How does a binder grip a helical surface where greasy side chains sit among charged ones? It has to cover exposed isoleucine, valine and methionine without leaving the neighbouring glutamates and aspartate cut off from water or a partner. The target here is a DUF2007 domain-containing protein from an Elusimicrobiota bacterium, possibly just one domain of it.

Target sequence: MKQEDPECVFRSQSFHEAAIVREMLDAAGVPAFLFDSNATGSAALFGPAVMFRVMVSASSKDAALKLIAEKEEK

Starting binder, 89 residues: NKEIKEAEEEIKKAKKEIKKLWRKLMKPFRFIKNLMEEVAAQGSPGAPEILGALEELLDELLKIARKLFRKKKKKLQKPKKRLEKLKNN

Structure prediction before any mutation:
Amino acid sequence: MKQEDPECVFRSQSFHEAAIVREMLDAAGVPAFLFDSNATGSAALFGPAVMFRVMVSASSKDAALKLIAEKEEK
Amino acid sequence: NKEIKEAEEEIKKAKKEIKKLWRKLMKPFRFIKNLMEEVAAQGSPGAPEILGALEELLDELLKIARKLFRKKKKKLQKPKKRLEKLKNN
């Protein structure tokens, strides 16, 4: 059976920010993976074009976005 | 039936703890990231040393975050497995 296409649920120019989000999603039961555009051969981009992406399966996208979008007002 | 509700509440509580942990960790990370951006923009003679120290601090924060989230993940696994067994009854 074909794997679901990955969906990007969080992007940051900071590796550490993206890595923390991936860890939170994984801990909450949403498997997540960290990709960056420079690791995929986008070498023409300089400096601020570095982008780290947190990816999940399409079936996990809604759960991931809900976890990320939650704001604590208390 | 009572056991199912207990497992569901345990899962809900564990997920709430994970969200609280995330919010707590993100505040100092975002503060340090913003400080690094300011230091880089200023370009003072000591900036490379300061940026290096701040990146090391972010690395340490990430190590701590990984350990804490792994503990929370383990807390979630037991009630999740118990709930699955109860539903296969």
């Amino acid at each position: 059976m074909k794997q679901e296409d990955p969906e990007c649920v969080f992007r940051s120019q900071s590796f550490h920010e993206a890595a923390i989000v991936r860890e939170m999603l994984d801990a909450a039961g949403v498997p997540a993976f960290l990709f960056d555009s420079n690791a995929t051969g986008s070498a023409a981009l300089f400096g601020p074009a570095v982008m780290f992406r947190v990816m999940v399966s399409a079936s996990s996208k809604d759960a991931a976005l809900k976890l990320i979008a939650e704001k604590e007002e208390k | 039936n009572k056991e199912i509700k207990e497992a569901e509440e345990e899962i809900k509580k564990a997920k709430k703890e994970i969200k609280k942990l995330w919010r707590k960790l993100m505040k100092p990370f975002r503060f340090i990231k913003n400080l690094m951006e300011e230091v880089a923009a200023q370009g003072s003679p000591g900036a490379p040393e300061i940026l290096g120290a701040l990146e090391e601090l972010l690395d340490e924060l990430l190590k701590i975050a990984r350990k804490l989230f792994r503990k929370k993940k383990k807390k979630l696994q037991k009630p999740k497995k118990r709930l699955e067994k109860l539903k296969n009854n």

Every structure and binding effect described here comes from computation, and none has been measured in a laboratory. Each variant makes swaps in the incumbent, the best binder so far, and is compared with it.

What happens with W22→Y and M26→F in the binder's first helix, plus E55→S in its second?

Result: The set is predicted to be harmless and is not kept. Y22 holds target V21 and M24 but trades I68 for K71. F26 adds target F10 to methionine's contacts with E17 and I20, and position 55 stays marginal. The extra contact brings no net gain.

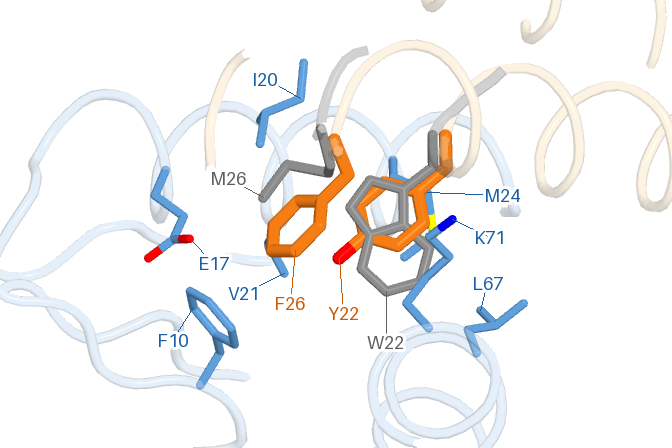
W22→Y and M26→F near target F10, E17, I20, V21 and M24, with old side chains gray, new ones orange and target residues blue. Throughout, dashed lines are the polar contacts of just the one model drawn; the description keeps to bonds found in a majority of the models.

How does F69→W, in the second helix, fare?

Result: The modelled interface deteriorates sharply. Tryptophan keeps phenylalanine's contacts with target E23, M24 and A27 and adds I20, but binder L62 loses target H16. The larger ring may prop the helix away from its seat.

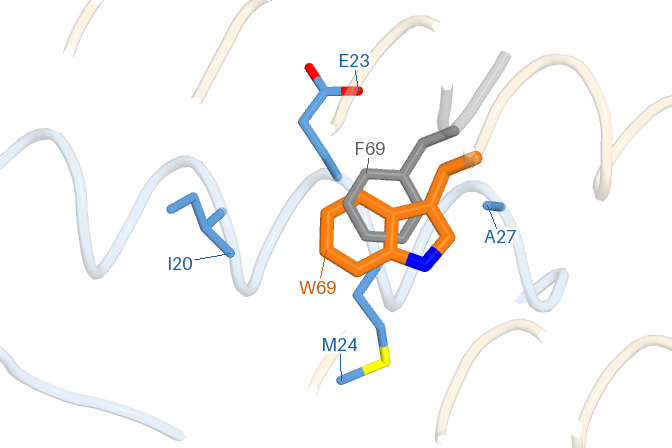
F69→W with target I20, E23, M24 and A27.

What does D59→A do?

Result: It is predicted to be harmless, and the incumbent stays. Aspartate hydrogen-bonds to target H16, which alanine only grazes. That bond appears dispensable, perhaps because water can replace it.

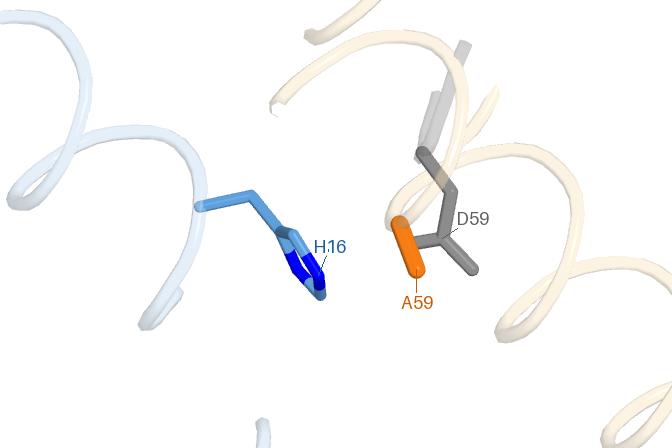
D59→A with target H16.

And F69→L?

Result: The modelled interface is about as good as before, so the swap is not adopted. Leucine still rests on target E23 and M24, though it loses A27. An aromatic ring seems unnecessary here.

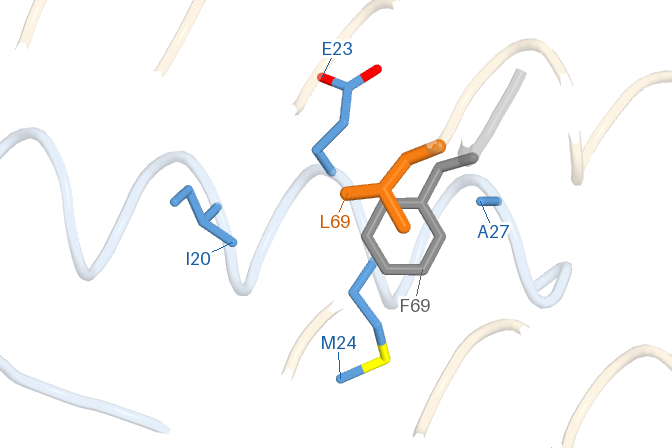
F69→L with target I20, E23, M24 and A27.

What if W22→F and F29→Y accompany F69→L?

Result: This variant is expected to be a stronger binder and becomes the incumbent. F22 keeps target V21 and M24, exchanging I68 for I20. Y29 leaves target I20, keeps H16, and picks up E17 and a hydrogen bond to S14. L69 covers the same residues as the old phenylalanine. Since F69→L alone changed little, the gain probably involves one or both first-helix swaps.

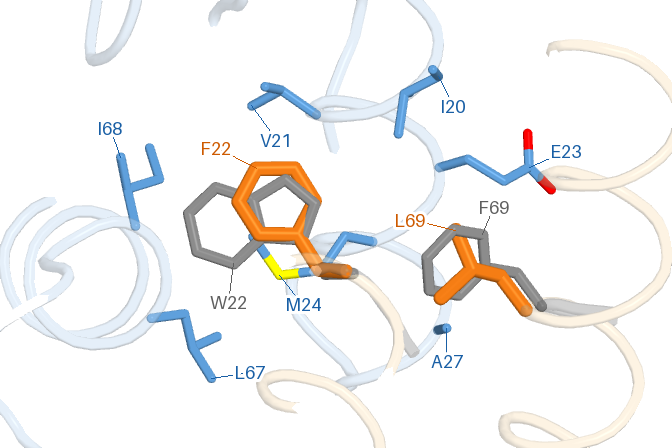
W22→F and F69→L with target I20, V21, E23, M24 and A27.

What comes of K15→I, L35→K and K67→R?

Result: The modelled interface improves, and all three swaps carry forward. K15 lay against target A28, whereas I15 merely brushes A28 and L67. Binder positions 35 and 67 have no lasting target contact before or after, and binder I18 loses target M24. The contacts do not explain the gain.

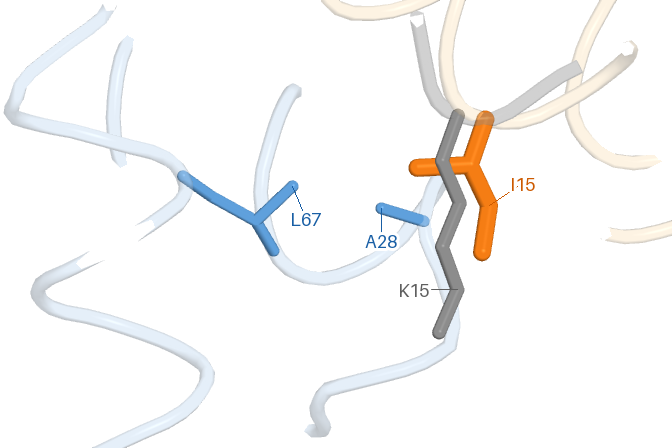
K15→I with target A28 and L67.

What about P28→A, within the first helix?

Result: The swap is predicted to be helpful and joins the incumbent. Neither side chain steadily touches the target, but binder I18 regains target M24, L25 gains I20 and M26 gains V21, while binder A65 loses I20. Proline interrupts a helix's backbone hydrogen bonds, so alanine plausibly lets this helix settle more closely against the target.

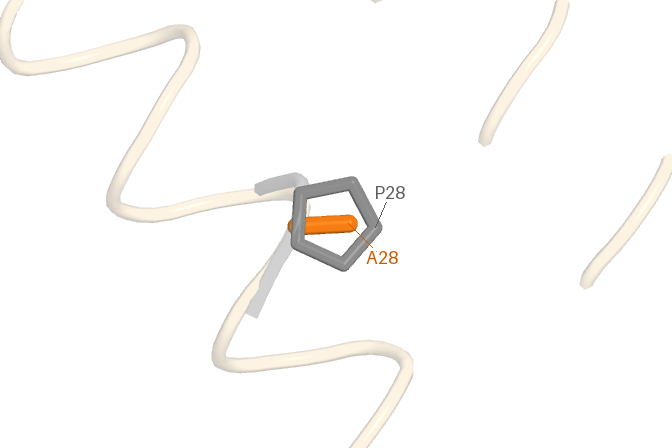
P28→A, with no target residue close enough to be drawn.

How do R23→Y, L62→F and R66→Y work together?

Result: Expected to be a weaker binder, this variant is dropped. Y23 meets target K71, where arginine only skimmed E70 and E72. F62 keeps target A19 but exchanges F15 and H16 for E23. Y66 touches target E23 without arginine's salt bridge, and binder R70 loses its bridge to E23 too. Depriving that glutamate of positive partners is one likely cost.

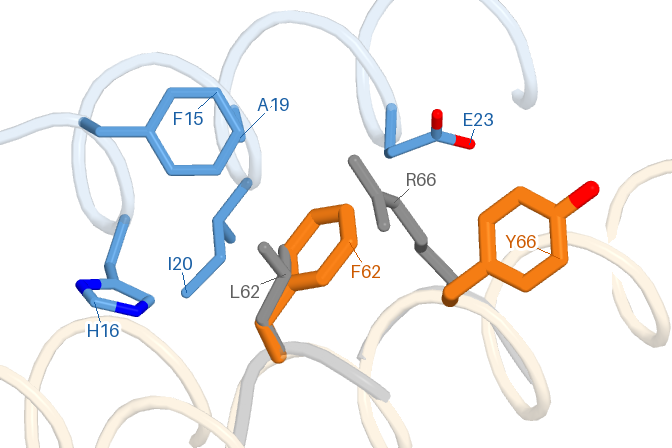
L62→F and R66→Y with target F15, H16, A19, I20 and E23.

What is the effect of K63→A?

Result: It is predicted to be harmless, and K63 stays. Neither residue makes steady contact with the target, so this second-helix charge seems to matter little.

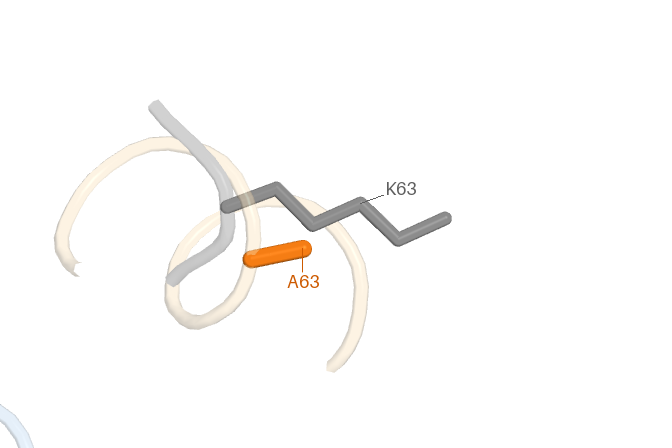
K63→A, with no target residue near enough to show.

What follows from F22→L, A65→S and R66→Q?

Result: The modelled interface deteriorates, and the incumbent stands. L22 holds target V21 and M24 but misses I20, which binder L61 also loses. S65 now presses on target I20, putting a polar group beside a greasy one. Q66 still touches target E23 but has no charge for a salt bridge. Any of these could contribute.

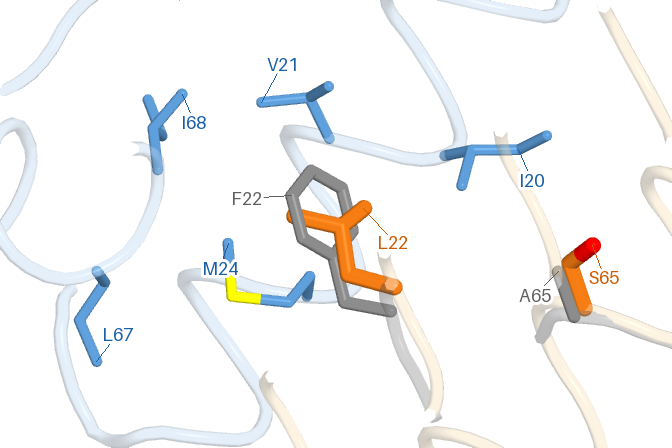
F22→L and A65→S with target I20, V21 and M24.

Does K19→R change anything?

Result: The swap is predicted to be harmless and is not retained. Arginine keeps lysine's contact with target L67 and adds hydrogen bonds to the backbone of target K66 and A69. These may do little more than replace bonds to water.

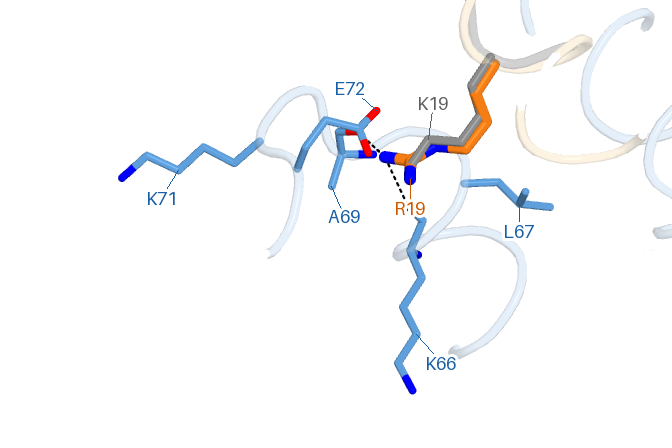
K19→R with target K66, L67 and A69.

What about K16→R, Y29→F and E55→T?

Result: The modelled interface holds level, leaving the incumbent in place. F29 loses the hydrogen bond to target S14, yet still lies against S14 and E17 and adds H16. Binder position 16 stays off the target, and position 55 only grazes target H16. The tyrosine hydroxyl therefore looks optional.

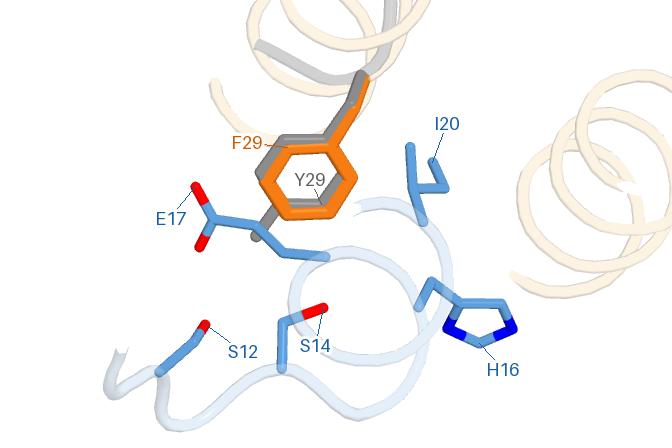
Y29→F with target S14, H16, E17 and I20.

Where do R30→K, L62→Y and L69→A lead?

Result: This variant is expected to be a much weaker binder and is discarded. A69 loses target M24 and A27, probably leaving a gap over that nonpolar patch. Y62 gives up target H16 and hydrogen-bonds to E23, while binder R66 loses its salt bridge there. Position 30 has no steady contact either way. The blame cannot be pinned on one swap.

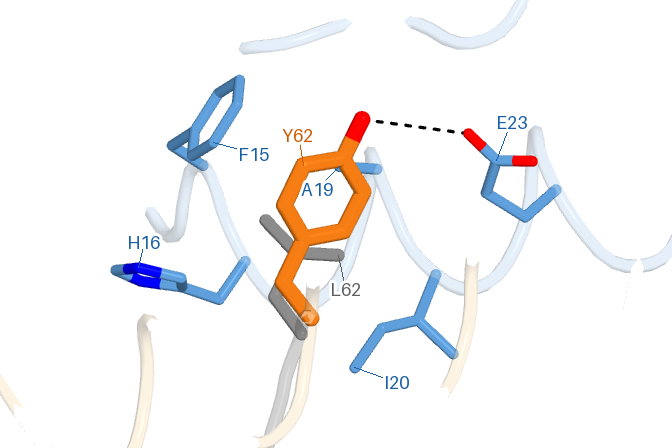
L62→Y with target F15, H16, A19, I20 and E23.

How does the first helix take I18→F, K19→Q and R23→K?

Result: The swaps are predicted to be very harmful together and are not kept. F18 touches target M24, A27 and A28, as isoleucine did, but binder L69 loses A27, which hints at crowding by the ring. Q19 barely reaches target L67, which lysine lay against, and position 23 remains peripheral. The contacts only partly explain so large a loss.

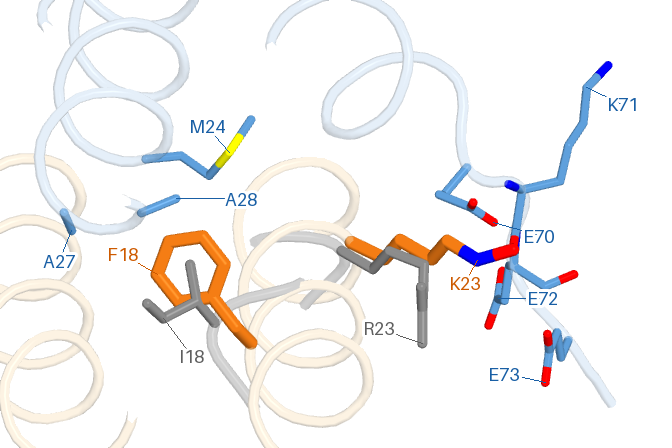
I18→F and R23→K with target M24, A27, A28 and E70 to E73.

What do M26→L, L58→H and R66→H bring?

Result: The modelled interface deteriorates, so the incumbent remains. L26 only brushes target E17 and I20 and loses V21, all of which methionine covered. H58 meets target H16 as leucine did. H66 hydrogen-bonds to target E23, but the salt bridges from binder positions 66 and 70 both disappear. Shorter reach at 26 and lost charge pairing are plausible causes.

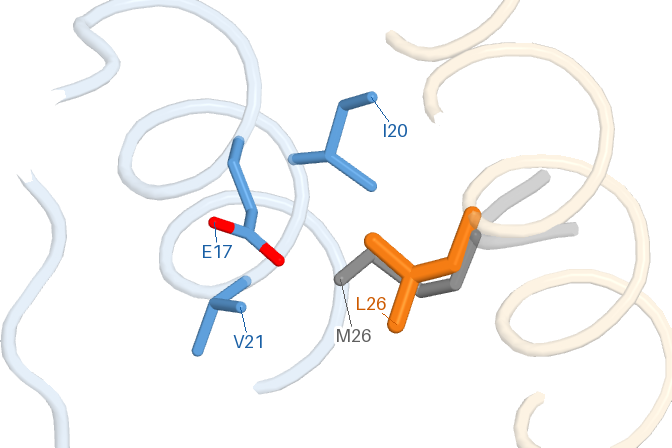
M26→L with target E17, I20 and V21.

And E49→A?

Result: It is predicted to be harmless and is not adopted. Neither glutamate nor alanine has a lasting target contact from this second-helix position.

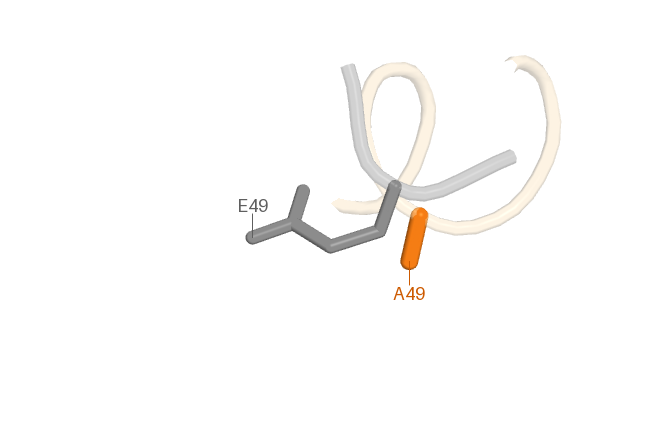
E49→A, with no target residue within drawing range.

The best design overall carries K15→I, W22→F, P28→A, F29→Y, L35→K, K67→R and F69→L. It is expected to be a much stronger binder than the start, and its interface is predicted with confidence.

Final binder: NKEIKEAEEEIKKAIKEIKKLFRKLMKAYRFIKNKMEEVAAQGSPGAPEILGALEELLDELLKIARRLLRKKKKKLQKPKKRLEKLKNN

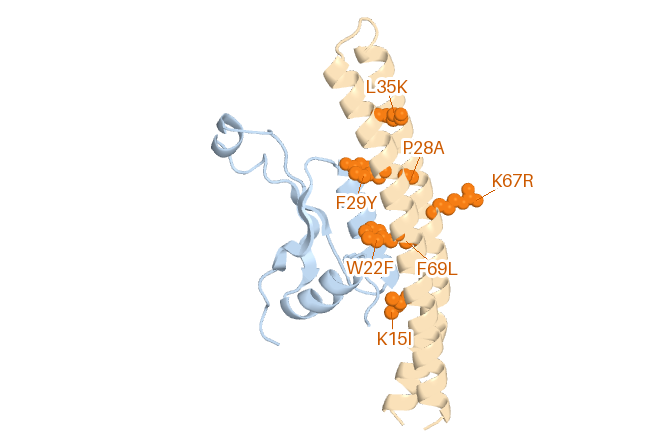
The final complex, with the target pale blue, the binder pale orange and side chains that differ from the start as orange spheres.

What does this target want from a binder?

The predictions favor two helices that cover target I20, V21, M24, A27 and A28 with nonpolar side chains. Binder I18, F22, L25 and M26 do this from the first helix, and L61, L69 and L76 from the second. Position 69 accepts leucine or phenylalanine, and position 29 either tyrosine or phenylalanine. Binder L58 and L62 lie against target H16.

Along the acidic edge, the predictions favor positive partners: binder R66 and R70 for target E23, and binder K73 for target D26. Every variant replacing R66 is predicted to be weaker, though each also carries other swaps. Individual hydrogen bonds at the rim seem to count for little.

The clearest things to avoid, by these predictions, are proline at binder position 28 and tryptophan at 69. Rings at 18 or 62, leucine at 22 or 26, and alanine at 69 are also suspect, but appear only in combinations.